Biochemist: The target is a DUF2501 domain-containing protein from Budviciaceae.

Target sequence: MNLTKTTIALSLLLASAAYAAGESKGGSLAFLTSLIKGGTQAVAAKTMSNAAGVMEYCVKRKLVEATDPENLKNKLKDKLGLSDPKASKQKEYQEYMDGLKGVITLHNNKTLDLNSLGNSALAEKVKSKACDVALSQGINYISK

Starting minibinder: NHPDEELSMGELMDKVDKILKKILQTDSVKEAIDFIKEQVSEKNIYNMPMVLMFLIALAQNGEYSKKQRRRIKSVAIELAKVVAANMAKAAAQ

Here is the predicted structure of the unmutated complex.
Amino acid sequence: MNLTKTTIALSLLLASAAYAAGESKGGSLAFLTSLIKGGTQAVAAKTMSNAAGVMEYCVKRKLVEATDPENLKNKLKDKLGLSDPKASKQKEYQEYMDGLKGVITLHNNKTLDLNSLGNSALAEKVKSKACDVALSQGINYISK
Amino acid sequence: NHPDEELSMGELMDKVDKILKKILQTDSVKEAIDFIKEQVSEKNIYNMPMVLMFLIALAQNGEYSKKQRRRIKSVAIELAKVVAANMAKAAAQ
Repeated sequence: MNLTKTTIALSLLLASAAYAAGESKGGSLAFLTSLIKGGTQAVAAKTMSNAAGVMEYCVKRKLVEATDPENLKNKLKDKLGLSDPKASKQKEYQEYMDGLKGVITLHNNKTLDLNSLGNSALAEKVKSKACDVALSQGINYISK
Repeated sequence: NHPDEELSMGELMDKVDKILKKILQTDSVKEAIDFIKEQVSEKNIYNMPMVLMFLIALAQNGEYSKKQRRRIKSVAIELAKVVAANMAKAAAQ
């Protein structure tokens, strides 16, 4: 009985320390934990316009391989109404441009900047996972 | 020369990568903890918890053998005690 209470108290202390660290980084720690623990939704772009930009970023940097990537890109941009660069006032075009720069806006409205992760082996795994998800988002969108 | 600064995301990932390699090279939890303390300053109360949470996530979701996961978990448990002690000390001040 006392061991159970001690374990619970230690777990609460650890959760408080982790939460405080996450709050210092603006939730970055909880977000990174979600990237490693979670499935594809943890790194999925909130909007398809952002996902299309992220997919293009990933393909250009060879972080993901796609069959006929120019055709996929063109189909996505056409379907999303992004083929005209003069649509710069549109929210959708800005979301696309953010993705082209490697910035993902997630469903919780936090951002993941792939350029900020560095070049460690761990960073490359996170980038690869995010790129795989963006490619899947693009393919699934065209197939519907 | 700024061991008490908060780690950037890239710095954090680089240090976690080095720490993970050390954990998997040694059977000594103490040696791994000593290495973590060398890599990550205890003066900033947020850096060690961030490393801890990364290690826990890797142990649960990483592509590791059962033996490797046990090693990572063992180190994480001991690191959690270090983090808890540091947080308790900070709260007393």

Structural biologist: All structures and binding outcomes here are computed, not measured.

Biochemist: For tighter binding, is the variant with binder Ser8 to Asn and Ala57 to His worth synthesizing?

Structural biologist: No, it is predicted to bind worse. Position 8 is in a loop and 57 in helix 3. Neither design docks convincingly, so I can't blame either mutation.

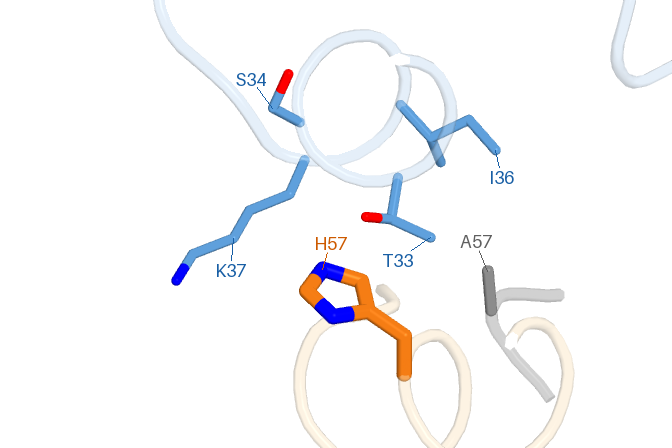
Ala57 to His, with the old side chain gray, the new one orange, and target Thr33, Ser34, Ile36 and Lys37 blue. These views use one predicted model apiece and draw its polar contacts as dashes; the discussion ignores those that don't recur across predictions.

Biochemist: Is Asp17 to Tyr, in helix 1, tolerated without loss of affinity?

Structural biologist: No, predicted affinity drops. A small acid becomes a bulky aromatic, but without a reliable pose the reason is unclear.

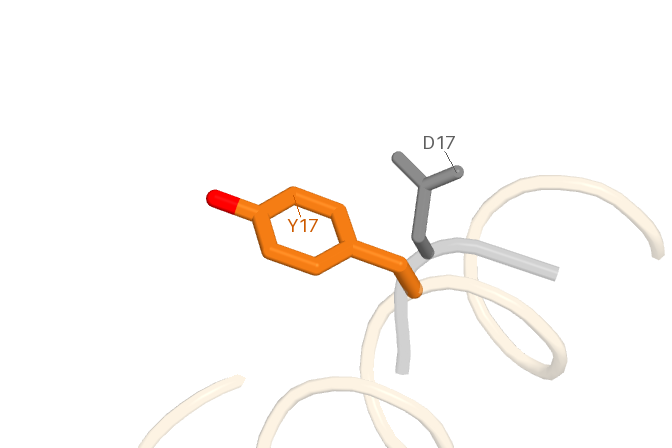
Asp17 to Tyr, the old binder overlaid on the new pose, with no target residue close enough to draw.

Biochemist: Does Asn61 to Glu, in the loop after helix 3, improve complementarity?

Structural biologist: No, modelled binding worsens. The side chain gains length and negative charge, and the docking stays uncertain.

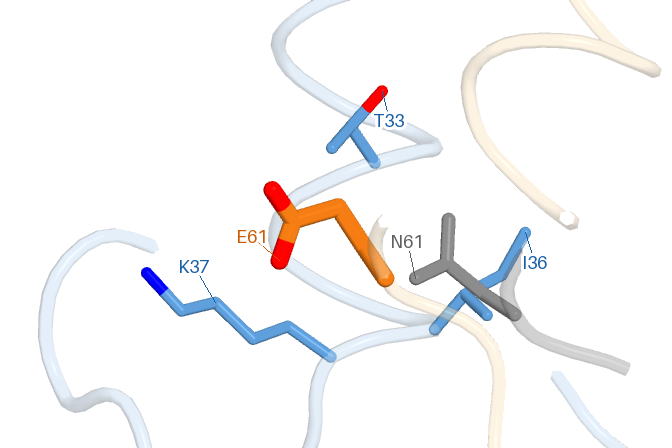
Asn61 to Glu, with target Thr33, Ile36 and Lys37.

Biochemist: Is Gln60 to Glu, in helix 3, a tighter or looser binder?

Structural biologist: Neither; predicted affinity about matches the starting design, which remains our template. The new carboxylate finds no consistent target partner.

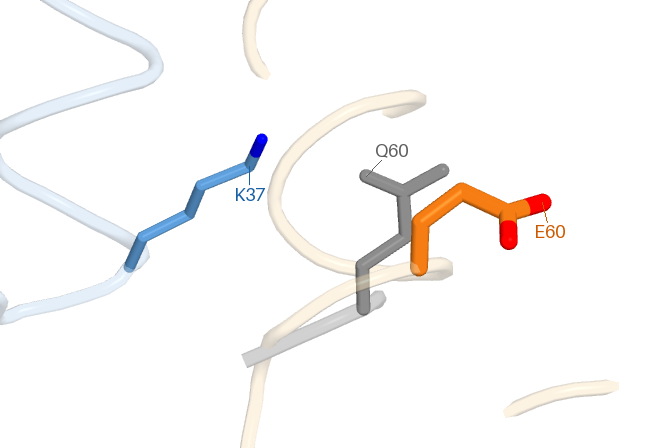
Gln60 to Glu, with target Lys37.

Biochemist: Would Asn61 to Gln be worth making?

Structural biologist: No, expect weaker binding. Neutral Gln loses out as Glu does, hinting that length matters more than charge, though no trustworthy pose backs that up.

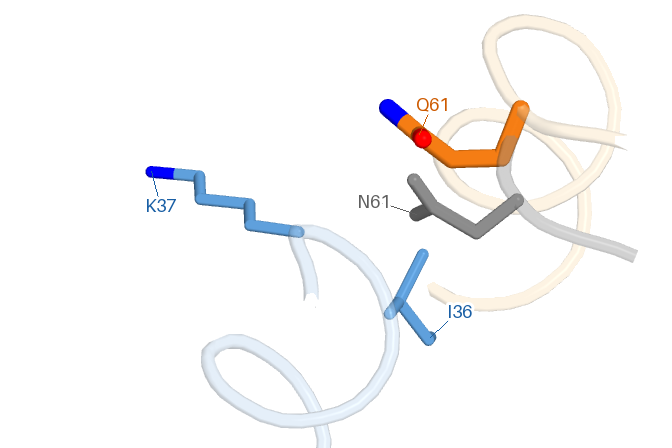
Asn61 to Gln, with target Ile36 and Lys37.

Biochemist: Can the binder tolerate Ala57 to Asp?

Structural biologist: No, computed affinity falls. Asp is charged and favors helices less than Ala, but the uncertain docking leaves the cause open.

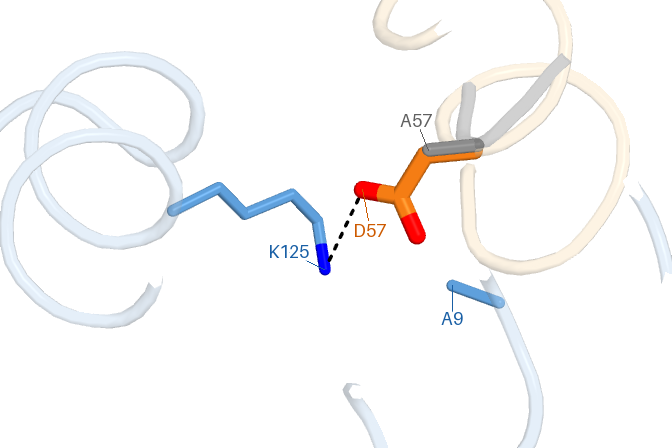
Ala57 to Asp, the old binder overlaid on the new pose, with target Ala9 and Lys125.

Biochemist: Does Met13 to Arg, in helix 1, improve the fit?

Structural biologist: No, predicted binding worsens. A flexible hydrophobe becomes a cation, with no dependable contacts to interpret.

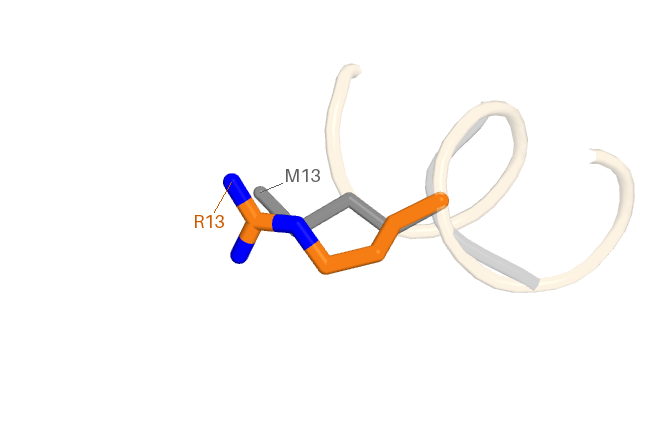
Met13 to Arg, the old binder overlaid on the new pose, with no target residue near enough to show.

Biochemist: Tighter or looser with Ala84 to Gln, in helix 4?

Structural biologist: Neither, by prediction. The larger polar side chain leaves the docking unresolved, and the template stays.

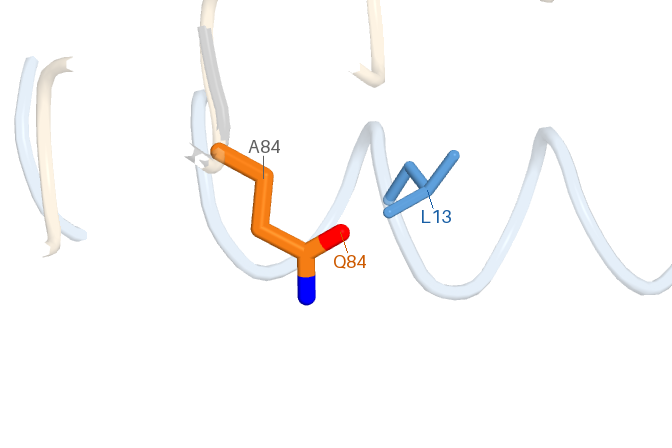
Ala84 to Gln, the old binder overlaid on the new pose, with target Leu13.

Biochemist: Is Leu7 to Phe, in the loop before helix 1, worth synthesizing?

Structural biologist: Likely yes; predicted binding improves, and this becomes the template. Phe7 has no persistent target contact, so the gain may be indirect, perhaps through steadying the loop.

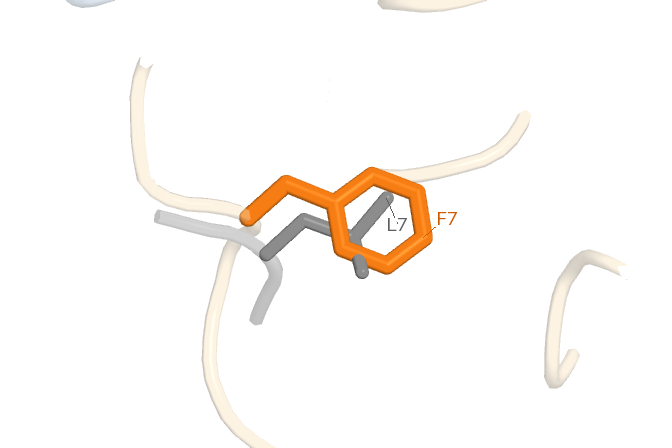
Leu7 to Phe, the old binder overlaid on the new pose, with no target residue within drawing range.

Biochemist: Is Asn61 to Ser tolerated?

Structural biologist: Yes, and predicted affinity rises greatly, so we carry it forward. Asn61 rests against target Lys37, whereas Ser61 meets Ile36 in a shifted pose. Binder Ala57 also reaches Ile36, Met50 meets target Ala18, and Asp17 hydrogen-bonds to the backbone of target Leu122, although Met9 leaves target Leu117. I infer that a small residue lets the binder settle better, consistent with Glu and Gln faring worse earlier.

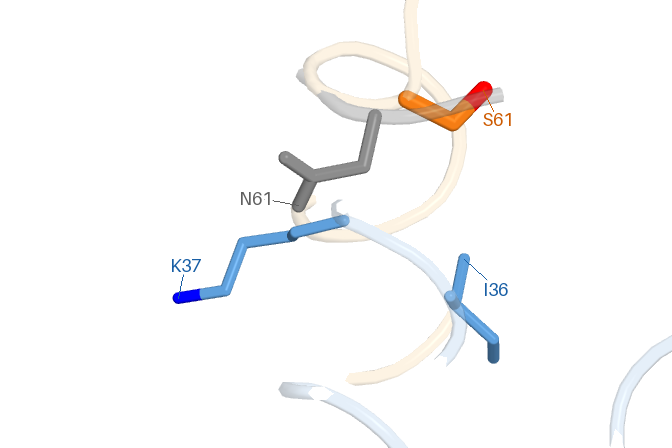
Asn61 to Ser, the old binder overlaid on the new pose, with target Ile36 and Lys37.

Biochemist: Do Glu11 to Gln in helix 1 and Pro49 to Gly in helix 3 improve complementarity?

Structural biologist: No, modelled binding is far worse. Position 11 makes no lasting target contact either way, while Gly49 loses proline's packing against target Ala18. The pose moves: binder Tyr46 swaps target Ala17 for Lys25, Met50 leaves Ala18, and Phe7 loses a backbone hydrogen bond to Lys25. Glycine's flexibility might contribute, but the mutations can't be separated.

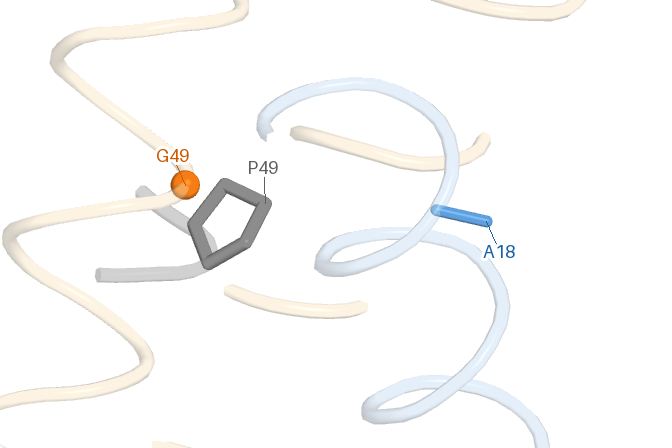
Pro49 to Gly, with target Ala18.

Biochemist: Is Met53 to Glu, in helix 3, tighter or looser than the template?

Structural biologist: Neither; predicted affinity is similar, so it isn't adopted. Met53 touches target Ala15 and Leu29, and Glu keeps only Leu29, plausibly through its methylene groups. Binder Glu6 gains a hydrogen bond to target Ser24, Pro49 moves from target Ala18 to Ala17, and Tyr46 leaves Ala17 and Ala21. Gains and losses may cancel.

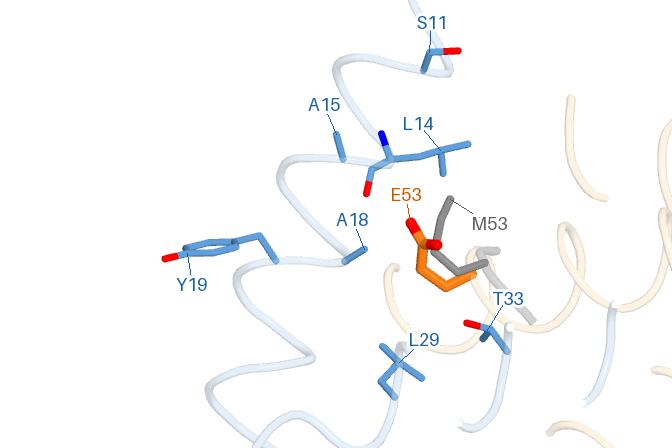
Met53 to Glu, with target residues including Leu14, Ala15, Ala18 and Leu29.

Biochemist: Is Tyr46 to Lys, also in helix 3, worth making together with Met53 to Glu?

Structural biologist: Likely yes; predicted binding improves, and both enter the template. Lys46 gives up tyrosine's packing on target Ala17 and Ala21, and Glu53 again keeps only Leu29. In the shifted pose, binder Ser61 hydrogen-bonds to the backbone of target Ile36, Met9 replaces Met13 against target Leu117, and Pro49 and Met50 leave target Ala18. Since Glu53 alone changes little, Lys46 appears to make the difference in this pairing, perhaps by letting the binder reseat.

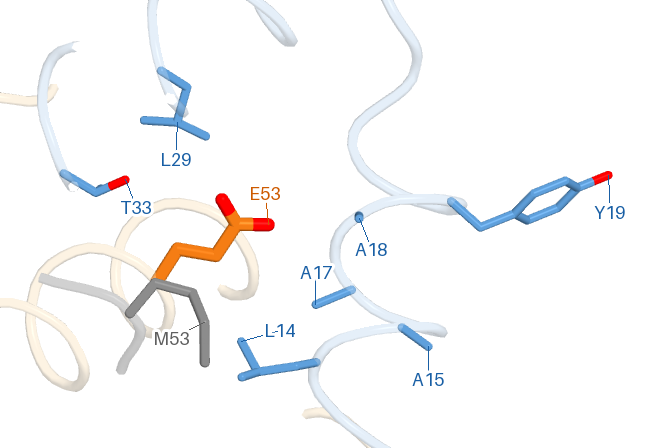
Met53 to Glu, with target residues including Ala15, Ala17, Ala18 and Leu29.

Biochemist: Is Met50 to Glu, in helix 3, tolerated?

Structural biologist: No, predicted affinity falls steeply. Met50 lies against target Leu29. Glu still reaches it, and adds packing and a backbone hydrogen bond at target Gly27. That probably can't repay the cost of partly burying a charge beside leucine.

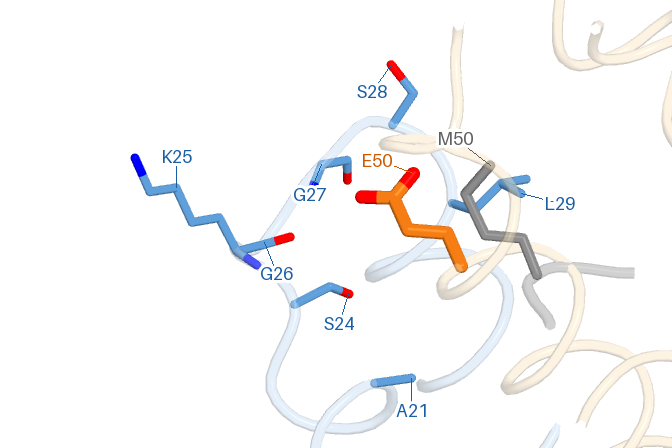
Met50 to Glu, with target residues including Lys25, Gly27 and Leu29.

Biochemist: Do Pro49 to Gly and Leu58 to Phe, both in helix 3, improve the fit?

Structural biologist: No, computed binding is essentially unchanged, and the template stays. Pro49 only grazes target Ala17, and Gly only grazes Ala17, Ala20 and Ala21. Phe58 keeps leucine's contact with target Ile36 and also reaches Leu122. Binder Glu6 gains packing and a hydrogen bond to the backbone at target Lys25, and Ile45 meets target Ala20. Both mutations may be neutral, or they may offset each other.

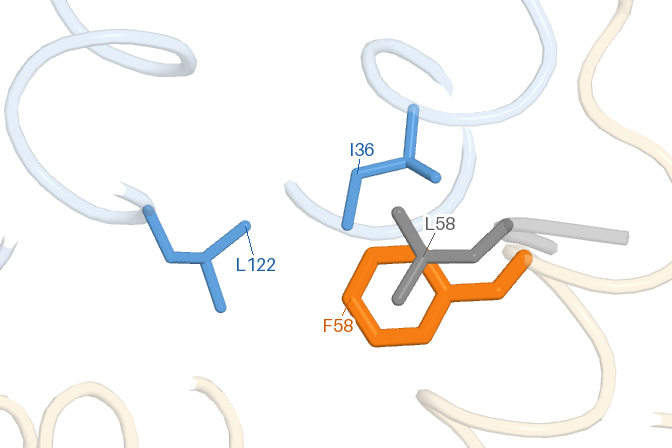
Leu58 to Phe, with target Ile36 and Leu122.

Biochemist: Tighter or looser with Phe7 to Leu plus Met50 to Glu?

Structural biologist: Much looser, by prediction. Phe7's backbone hydrogen bond to target Lys25 disappears, and Leu7 merely brushes target Ser28. Glu50, like Met, contacts target Leu29. The pose shifts, breaking binder Glu6's salt bridge with Lys25. Met9 trades target Lys25 and Leu32 for Phe31, and binder Leu12 meets Ser28 and Leu29. Glu50 alone is already very costly, so Leu7's share is unclear.

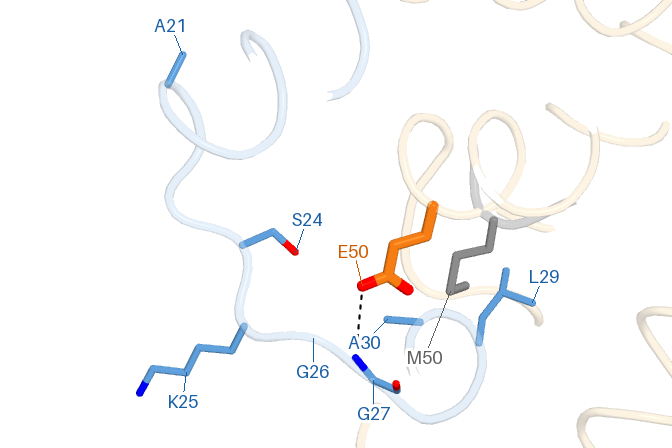
Met50 to Glu, with target residues including Lys25, Gly27 and Leu29.

Biochemist: Which design comes out best overall?

Structural biologist: The one carrying Leu7 to Phe, Tyr46 to Lys, Met53 to Glu and Asn61 to Ser. It is predicted to bind far better than the start, with a confidently modelled interface.

Its sequence: NHPDEEFSMGELMDKVDKILKKILQTDSVKEAIDFIKEQVSEKNIKNMPMVLEFLIALAQSGEYSKKQRRRIKSVAIELAKVVAANMAKAAAQ

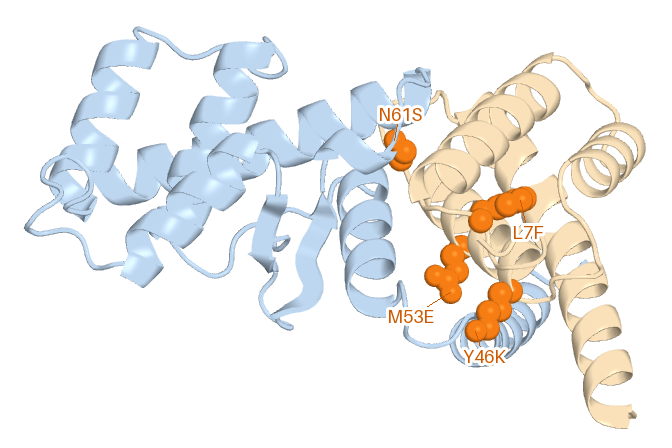
The final complex, with the target pale blue, the binder pale orange, and side chains differing from the start as orange spheres.

Biochemist: What does this target want from a binder?

Structural biologist: The predictions favor nonpolar coverage of two helical surfaces. Binder Met50, Phe54, Ala57 and Leu58 together cover target Leu29, Leu32, Thr33 and Ile36. Binder Met9, Met13 and Val16 cover target Leu117, Leu122, Ala123 and Val126. Binder Ile56, Ala80 and Met87 add packing at target Leu14, Leu13 and Ser16, respectively. Many of these roles rest on the model alone, without mutations to test them.

Polar groups complete the interface. Binder Glu6 and Glu63 form salt bridges with target Lys25 and Lys125, while Phe7's backbone hydrogen-bonds to Lys25. Binder Gly10, Asp17 and Ser61 hydrogen-bond to the target backbone at Ser116, Leu122 and Ile36.

On the binder, the predictions favor small, polar Ser at 61, Phe at 7, Lys46 paired with Glu53, and hydrophobic Met at 50. They argue most clearly against Glu at 50. More tentatively, since those poses are uncertain, they disfavor longer side chains at 61, Arg at 13, Asp at 57 and Tyr at 17.